# Side-chain substitutions in a minibinder against gluconokinase

The target was gluconokinase from the PVC group.

Target sequence: MISPKLTKRFLVMGVCGSGKTTIGKALADSLGIVFFDADDFHPAANREKMSQGIPLDDNDRQPWLNAIADNIRSTPSFVLACSALKESYRIILLLACPDLRIILLHGSPEQLTERLQSRKNHFMPPALLASQLATLEIPTDALTLNIGLTPEEMVEKIINEE

Starting binder sequence: NELVRLLEEIIRLLQRFGGNEEARRQVDEIGRLVKRPPGGESVERAMRLLERLVFELIQGKDMSEEERRRVFRAMRAIIRVLRRARRERRRQ

The predicted pose of the binder on its target:
């Protein structure tokens, strides 16, 4: 059968409401590889802060990013969904996996706000979106996809980007 | 070796901000590992130590935004070197 593609390690990043989990799962399914959700690696203290709408600081993020890095370093193929908004966070992941391919799901503030308003689970306050947009440092080495594309279109573009 | 030079640059930047005795010892260990690498394992170990240290040092009270940007620039260069090396191995 067809050998696995040369690059099998993906980061799907973006702010809340960008579709990281949806697109990440679709990509992993299409390639037949494991999917990781970075939010599953948070310690309980971080989850408490997030549930209260309190932004995490970098001391909160250090054990989280270390746990993710340790996991992906030992995994030959995967799709990771992670907000990864600051370059410092992405650098930690890239040191663990230098061949990690970065996919940024992005859109205008209007597109992102509209997506959040249409979600059935609305426990994420609007102030969190604004905080994430202010934090976002746009990667220069990523494939950027507009959130208006369908999941199928996004997966196709990711797979054909070689 | 380009990777060794980049690691030495980061070490020099971090040594200027080492008020923490533990951080200074870690930076010195990285320096020893990089200067005389018998193979890739010494560099890989140095990078894992740097990975743990960078969060502590660049968040520290003693590093300016300009200094932080210089560290990030060097780290991006390291990542590009590692990525290039992996692409070259795949061609073999």
């Amino acid at each position: 059968m067809i050998s696995p593609k040369l690059t099998k390690r993906f980061l799907v990043m973006g702010v809340c409401g960008s579709g990281k989990t949806t697109i990440g799962k679709a990509l992993a399914d299409s390639l037949g590889i494991v999917f990781f959700d970075a939010d599953d690696f948070h310690p309980a203290a971080n989850r408490e802060k997030m549930s209260q709408g309190i932004p995490l600081d970098d001391n909160d993020r250090q054990p989280w990013l270390n746990a993710i890095a340790d996991n992906i370093r030992s995994t030959p193929s995967f799709v990771l969904a992670c907000s990864a908004l600051k370059e410092s966070y992405r650098i930690i992941l890239l040191l663990a996996c230098p061949d990690l391919r970065i996919i940024l799901l992005h859109g205008s503030p209007e597109q992102l706000t509209e997506r959040l308003q249409s979600r059935k689970n609305h426990f994420m306050p609007p102030a969190l979106l604004a905080s994430q947009l202010a934090t976002l440092e746009i990667p220069t080495d990523a494939l950027t996809l507009n959130i208006g594309l369908t999941p199928e279109e996004m997966v196709e573009k990711i797979i054909n980007e070689e | 070796n380009e990777l060794v030079r980049l690691l030495e640059e980061i070490i020099r930047l971090l040594q200027r901000f080492g008020g923490n005795e533990e951080a200074r010892r870690q930076v010195d260990e990285i320096g020893r590992l990089v200067k005389r690498p018998p193979g890739g394992e010494s560099v890989e170990r140095a990078m894992r130590l740097l990975e743990r240290l960078v969060f502590e040092l660049i968040q520290g009270k003693d590093m300016s935004e300009e200094e932080r940007r210089r560290v990030f620039r060097a780290m991006r260069a390291i990542i590009r070197v590692l990525r290039r090396a992996r692409r070259e191995r795949r061609r073999q």

All structures and outcomes here were predicted by a structural model and, though plausible, have not been checked by experiment.

## The surface around target Q62 and S88

The first candidate carried F55Q in binder helix 3, where the phenylalanine had rested against target Q62, L65 and I92. The result was a predicted loss, so the starting design remained the incumbent. The glutamine hydrogen-bonded to target Q62 and N66, which apparently did not repay the lost hydrophobic contact with L65 and I92.

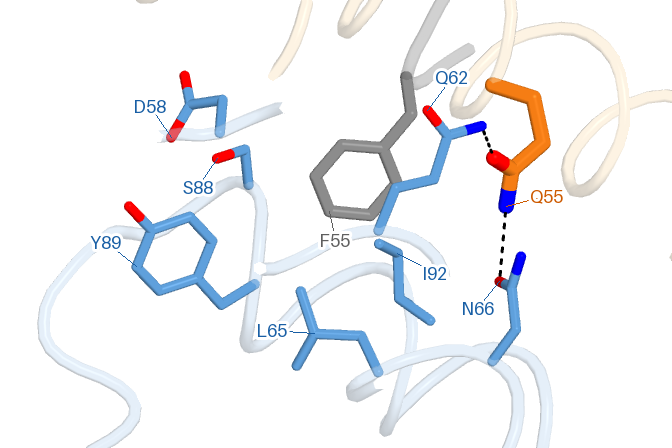
F55Q, with the old side chain in gray, the new one in orange, and target residues including Q62, L65, N66 and I92 in blue. In every panel, a dashed line is a polar contact in that particular model; the discussion ignores those that don't recur across predictions.

In helix 4, F72R replaced a ring that lay on target S88 and I91. This brought a predicted gain, and the candidate became the incumbent. The arginine lay against target E87, where its charge probably suited the acidic surroundings, although no salt bridge appeared. Helix 3 contacts also changed, with binder L50 reaching target L95.

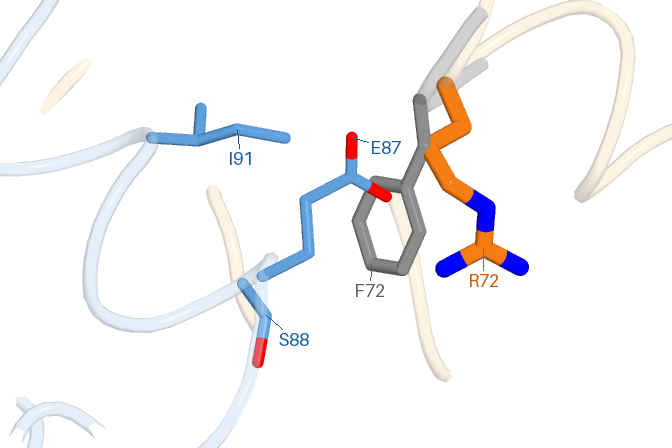
F72R beside target E87, S88 and I91.

R52E reversed the charge of a helix 3 residue that touched target N66 and formed a salt bridge with D70. The predicted loss was large. The glutamate only grazed target Q62, and the likely cost was trading attraction to D70 for repulsion.

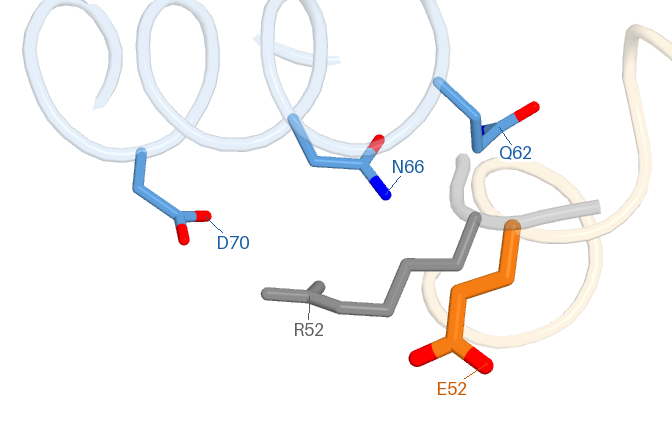
R52E with target Q62, N66 and D70.

## The target's P98 loop and the face opposite helix 3

L82A and R86K came together in helix 4. Binder L82 had touched target P98, while R86 paired with target D99 near the like-charged R9. The prediction was essentially unchanged, and the incumbent stayed. Both new side chains kept those contacts, which may explain why so little happened.

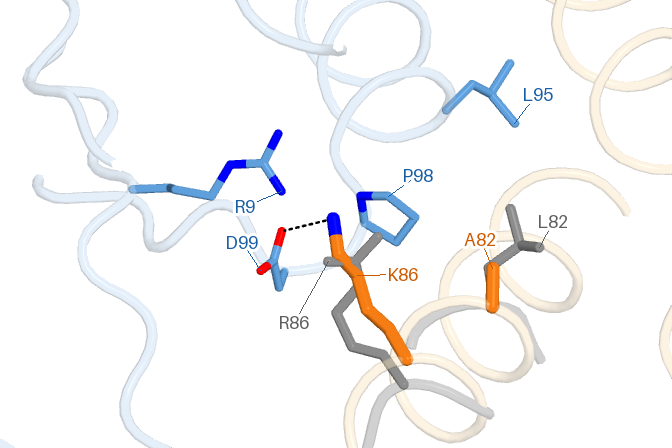
L82A and R86K with target R9, L95, P98 and D99.

The next candidate combined F55Y with R83D. In the incumbent, F55 nestled among target D58, R61, Q62, L65, S88, Y89 and I92, and binder R83 hydrogen-bonded to the backbone of target P98. A large predicted loss followed, and the binder could not be placed reliably. The added hydroxyl may have crowded the pocket, and an aspartate side chain cannot donate arginine's hydrogen bond, but the effects were not separable.

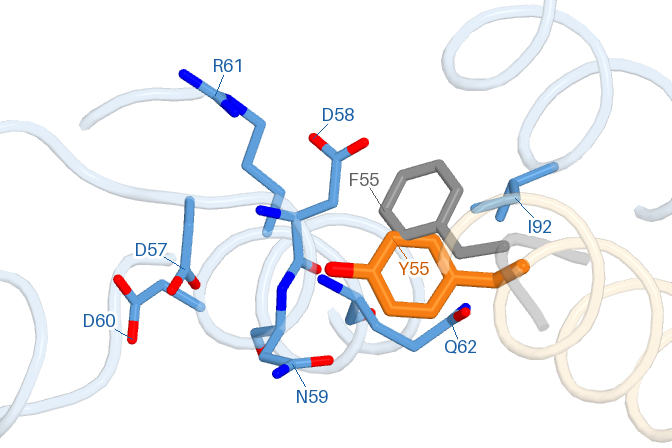
F55Y overlaid on the earlier design's pose, near target D58, R61, Q62 and I92.

E51V removed a helix 3 glutamate that formed a salt bridge with target R73 and leaned on L95 and A96. It produced a large predicted loss. Valine found hydrophobic company in target I92 and L95, but the charge pair was gone, suggesting that it mattered more.

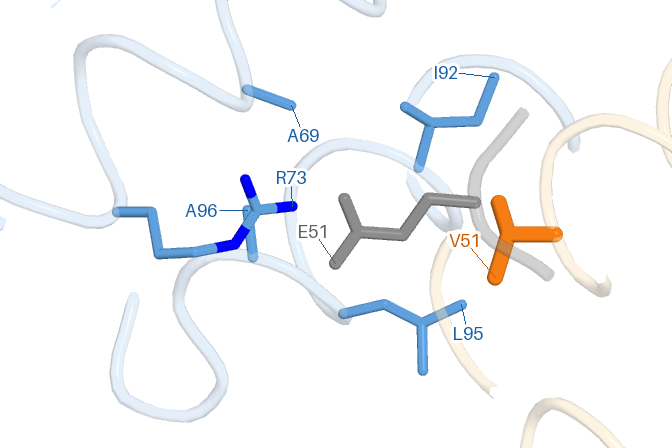
E51V among target R73, I92, L95 and A96.

Next door, L50F enlarged a side chain that touched target L95. This was a predicted loss. The ring still met L95, but binder E51 lost its backbone hydrogen bond to target Q62 and its contact with A96, so the bulk may have unsettled its neighbor.

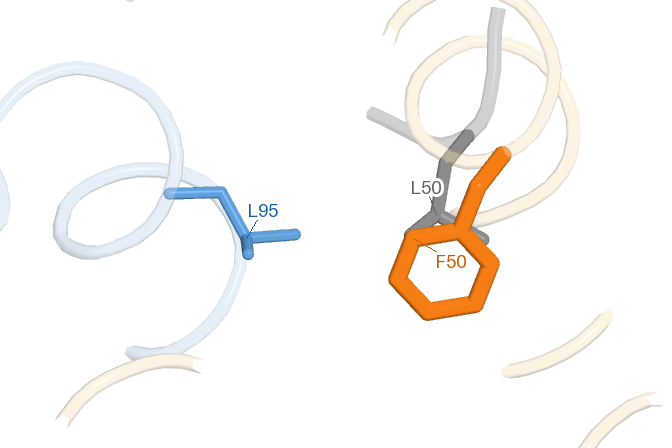
L50F beside target L95.

E51I was paired with L53I, changing both the partner of target R73 and a leucine that only brushed target Q62. The pair gave a large predicted loss. Binder I51 contacted target L95 and A96, while I53 stayed as peripheral as the leucine. Given E51V, the missing salt bridge was the likelier cause.

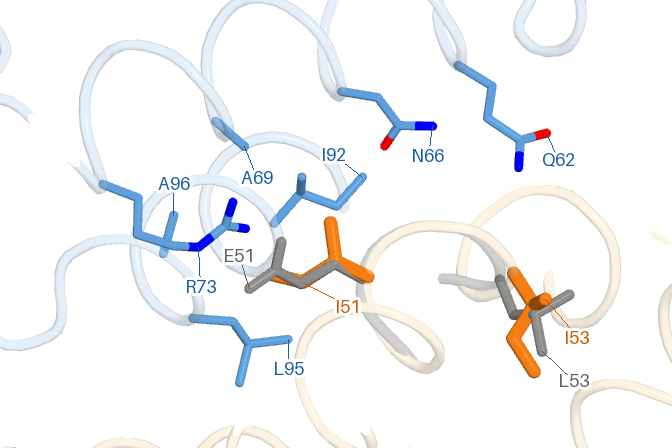
E51I and L53I with target Q62, R73, L95 and A96.

F55E put a carboxylate in place of the ring lodged against target L65, Y89 and I92. The predicted loss was large, with no dependable binding arrangement. Burying a charge in this partly hydrophobic pocket would probably be costly, as would giving up the ring.

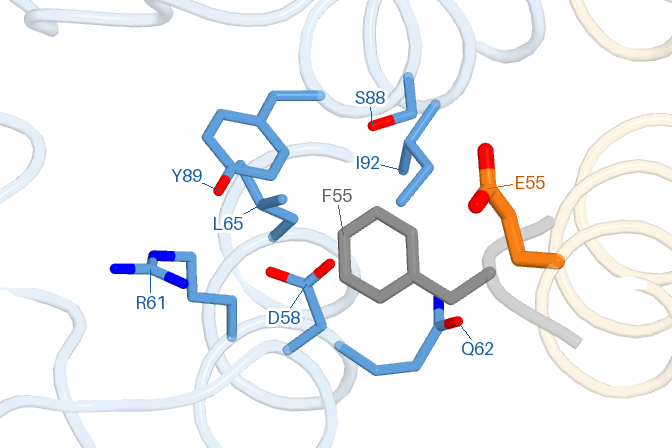
F55E overlaid on the earlier design's pose, among target D58, Q62, L65, Y89 and I92.

## The end of helix 4 and target D99

R86K was then made alone, at the arginine that paired with target D99 near R9. It came out as a predicted loss. Lysine kept the same contacts, so they did not explain the result. The earlier neutral pairing hinted that L82A had offset this cost.

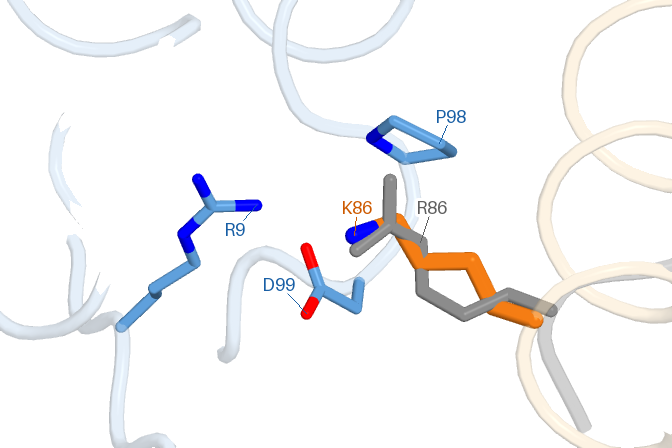
R86K near target R9, P98 and D99.

R86Y exchanged the same partner of target D99 for an uncharged aromatic residue. Again there was a predicted loss. Tyrosine touched D99 and avoided repulsion from target R9, but formed no salt bridge. Since lysine had also fallen short, arginine's shape or reach may have mattered beyond its charge.

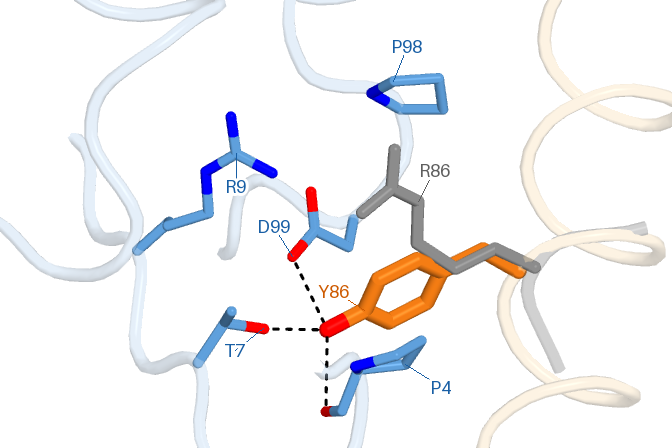
R86Y with target T7, R9, P98 and D99.

A turn farther along, R90K altered an arginine that touched target L6 and also paired with D99. The prediction held about level, and the substitution was not kept. Lysine retained the salt bridge and swapped the L6 contact for a hydrogen bond to target T7, apparently an even trade.

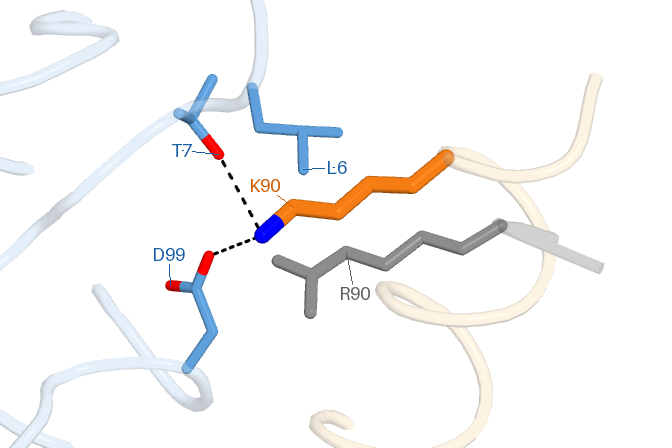
R90K beside target L6, T7 and D99.

R83W replaced the arginine that lay against target P98 and hydrogen-bonded to its backbone. This candidate suffered a large predicted loss. Tryptophan touched target P98 and D99 without that bond, and the distant salt bridge from binder R52 to target D70 also disappeared. The arginine may therefore have helped seat the whole binder.

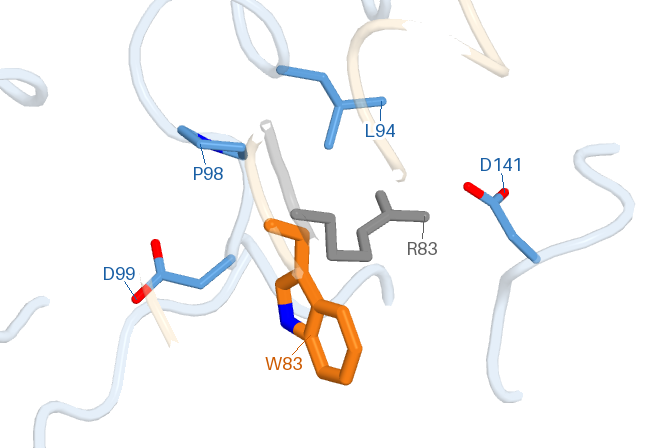
R83W with target L94, P98, D99 and D141.

## The pocket between target Q62 and I92

F55N with R86Y changed both the ring in this pocket and a partner of target D99. The outcome was a large predicted loss. The binder shifted, its N55 scarcely reaching target Q62, N66 and I92, while Y86 lay on target P98 and D99. R86Y alone had cost less, so the vacated pocket probably added to the damage.

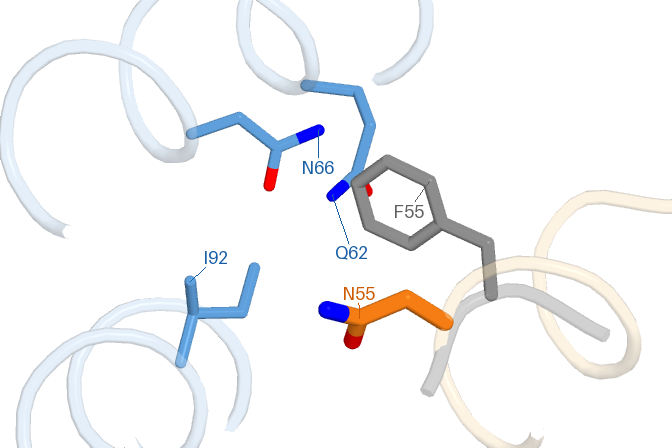
F55N near target Q62, N66 and I92, with the old binder overlaid on the new pose.

F55Y returned alongside R83E, altering the pocket residue and the hydrogen-bond donor to target P98. A large predicted loss resulted, and the binder's placement was uncertain. Because replacing R83 had been costly by itself, tyrosine's share remained unknown.

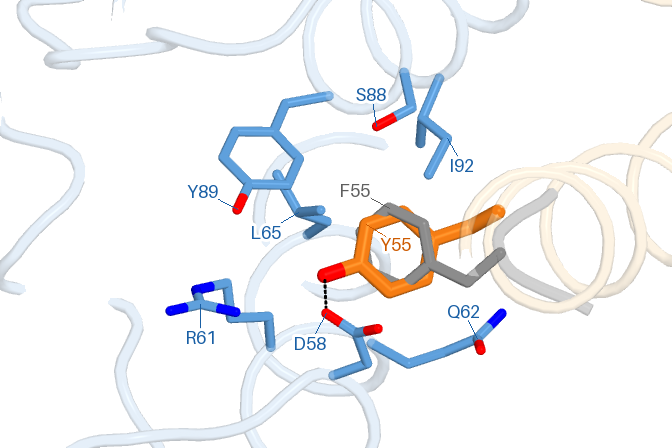
F55Y among target D58, Q62, L65, Y89 and I92.

F55Q was revisited with F72R now in place, where the F55 ring also reached target D58, R61, S88 and Y89. This time the predicted loss was large. Glutamine touched target Q62 and I92 and hydrogen-bonded to N66, leaving much of the pocket unused. A more fully seated phenylalanine presumably meant more to lose.

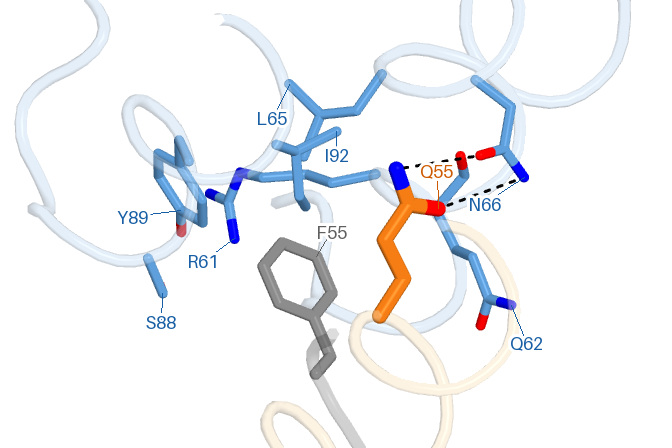
F55Q with target Q62, L65, N66, Y89 and I92.

E51R and V54R replaced the partner of target R73 and a helix 3 valine resting on target I91 and I92. Together they caused a large predicted loss, and no trustworthy complex emerged. Repulsion from R73 and a charge forced against the isoleucines were both plausible causes, though neither was isolated.

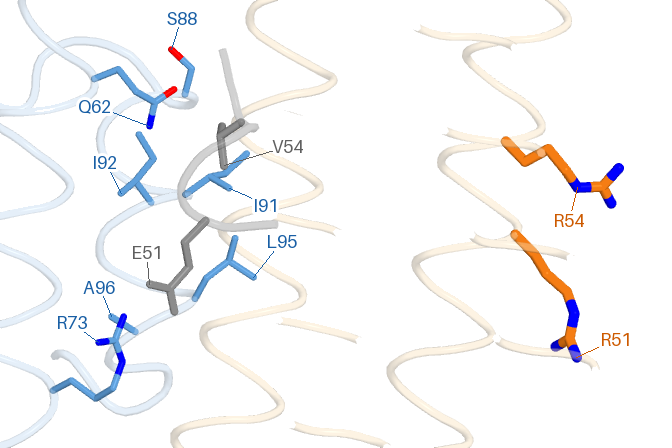
E51R and V54R overlaid on the earlier design's pose, near target R73, I91, I92 and L95.

V54F and R90A enlarged that same valine on target I91 and I92 and trimmed the arginine at target L6 and D99. The pair delivered a predicted gain and became the incumbent. Binder F54 lay against target S88 and I92 with a backbone hydrogen bond to Q62, while A90 made no lasting contact. Binder R52 added backbone hydrogen bonds to target Q62 and N66. The ring may have seated helix 3 more snugly, but neither substitution was tried alone.

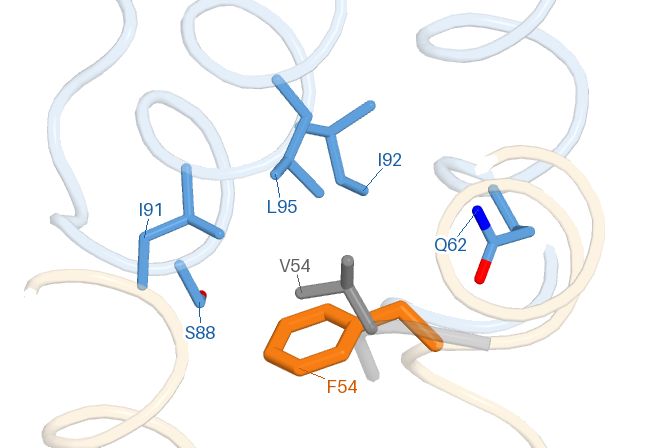
V54F among target Q62, S88, I91, I92 and L95.

## The interface as a whole

The best design carried V54F, F72R and R90A. It was a large predicted gain over the start, with a confidently modelled interface.

Final binder sequence: NELVRLLEEIIRLLQRFGGNEEARRQVDEIGRLVKRPPGGESVERAMRLLERLFFELIQGKDMSEEERRRVRRAMRAIIRVLRRARRERARQ

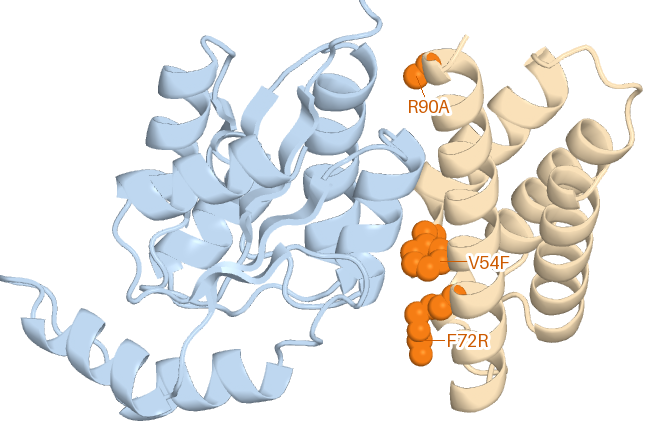
The final complex, with the target in pale blue, the binder in pale orange, and side chains that differ from the start as orange spheres.

On binder helix 3, the predictions favored phenylalanine at 55, filling the pocket lined by target Q62, L65, Y89 and I92. Beside it they favored complementary charges, with binder E51 facing target R73 and binder R52 facing target D70. Leucine was preferred to phenylalanine at 50, whereas phenylalanine suited 54, at least alongside R90A.

On helix 4, they favored arginine at 72 near target E87 and I91, at 83 for the backbone of target P98, and at 86 for target D99. Binder M75 and I79 covered target I91 and L95, and binder R76 paired with target E87, though these were never varied. Positions 82 and 90 appeared more forgiving.

The predictions argued against small polar or acidic side chains at 55, against removing the charge at 51 or reversing it at 52, and against trading the arginines at 83 and 86 for aromatic bulk.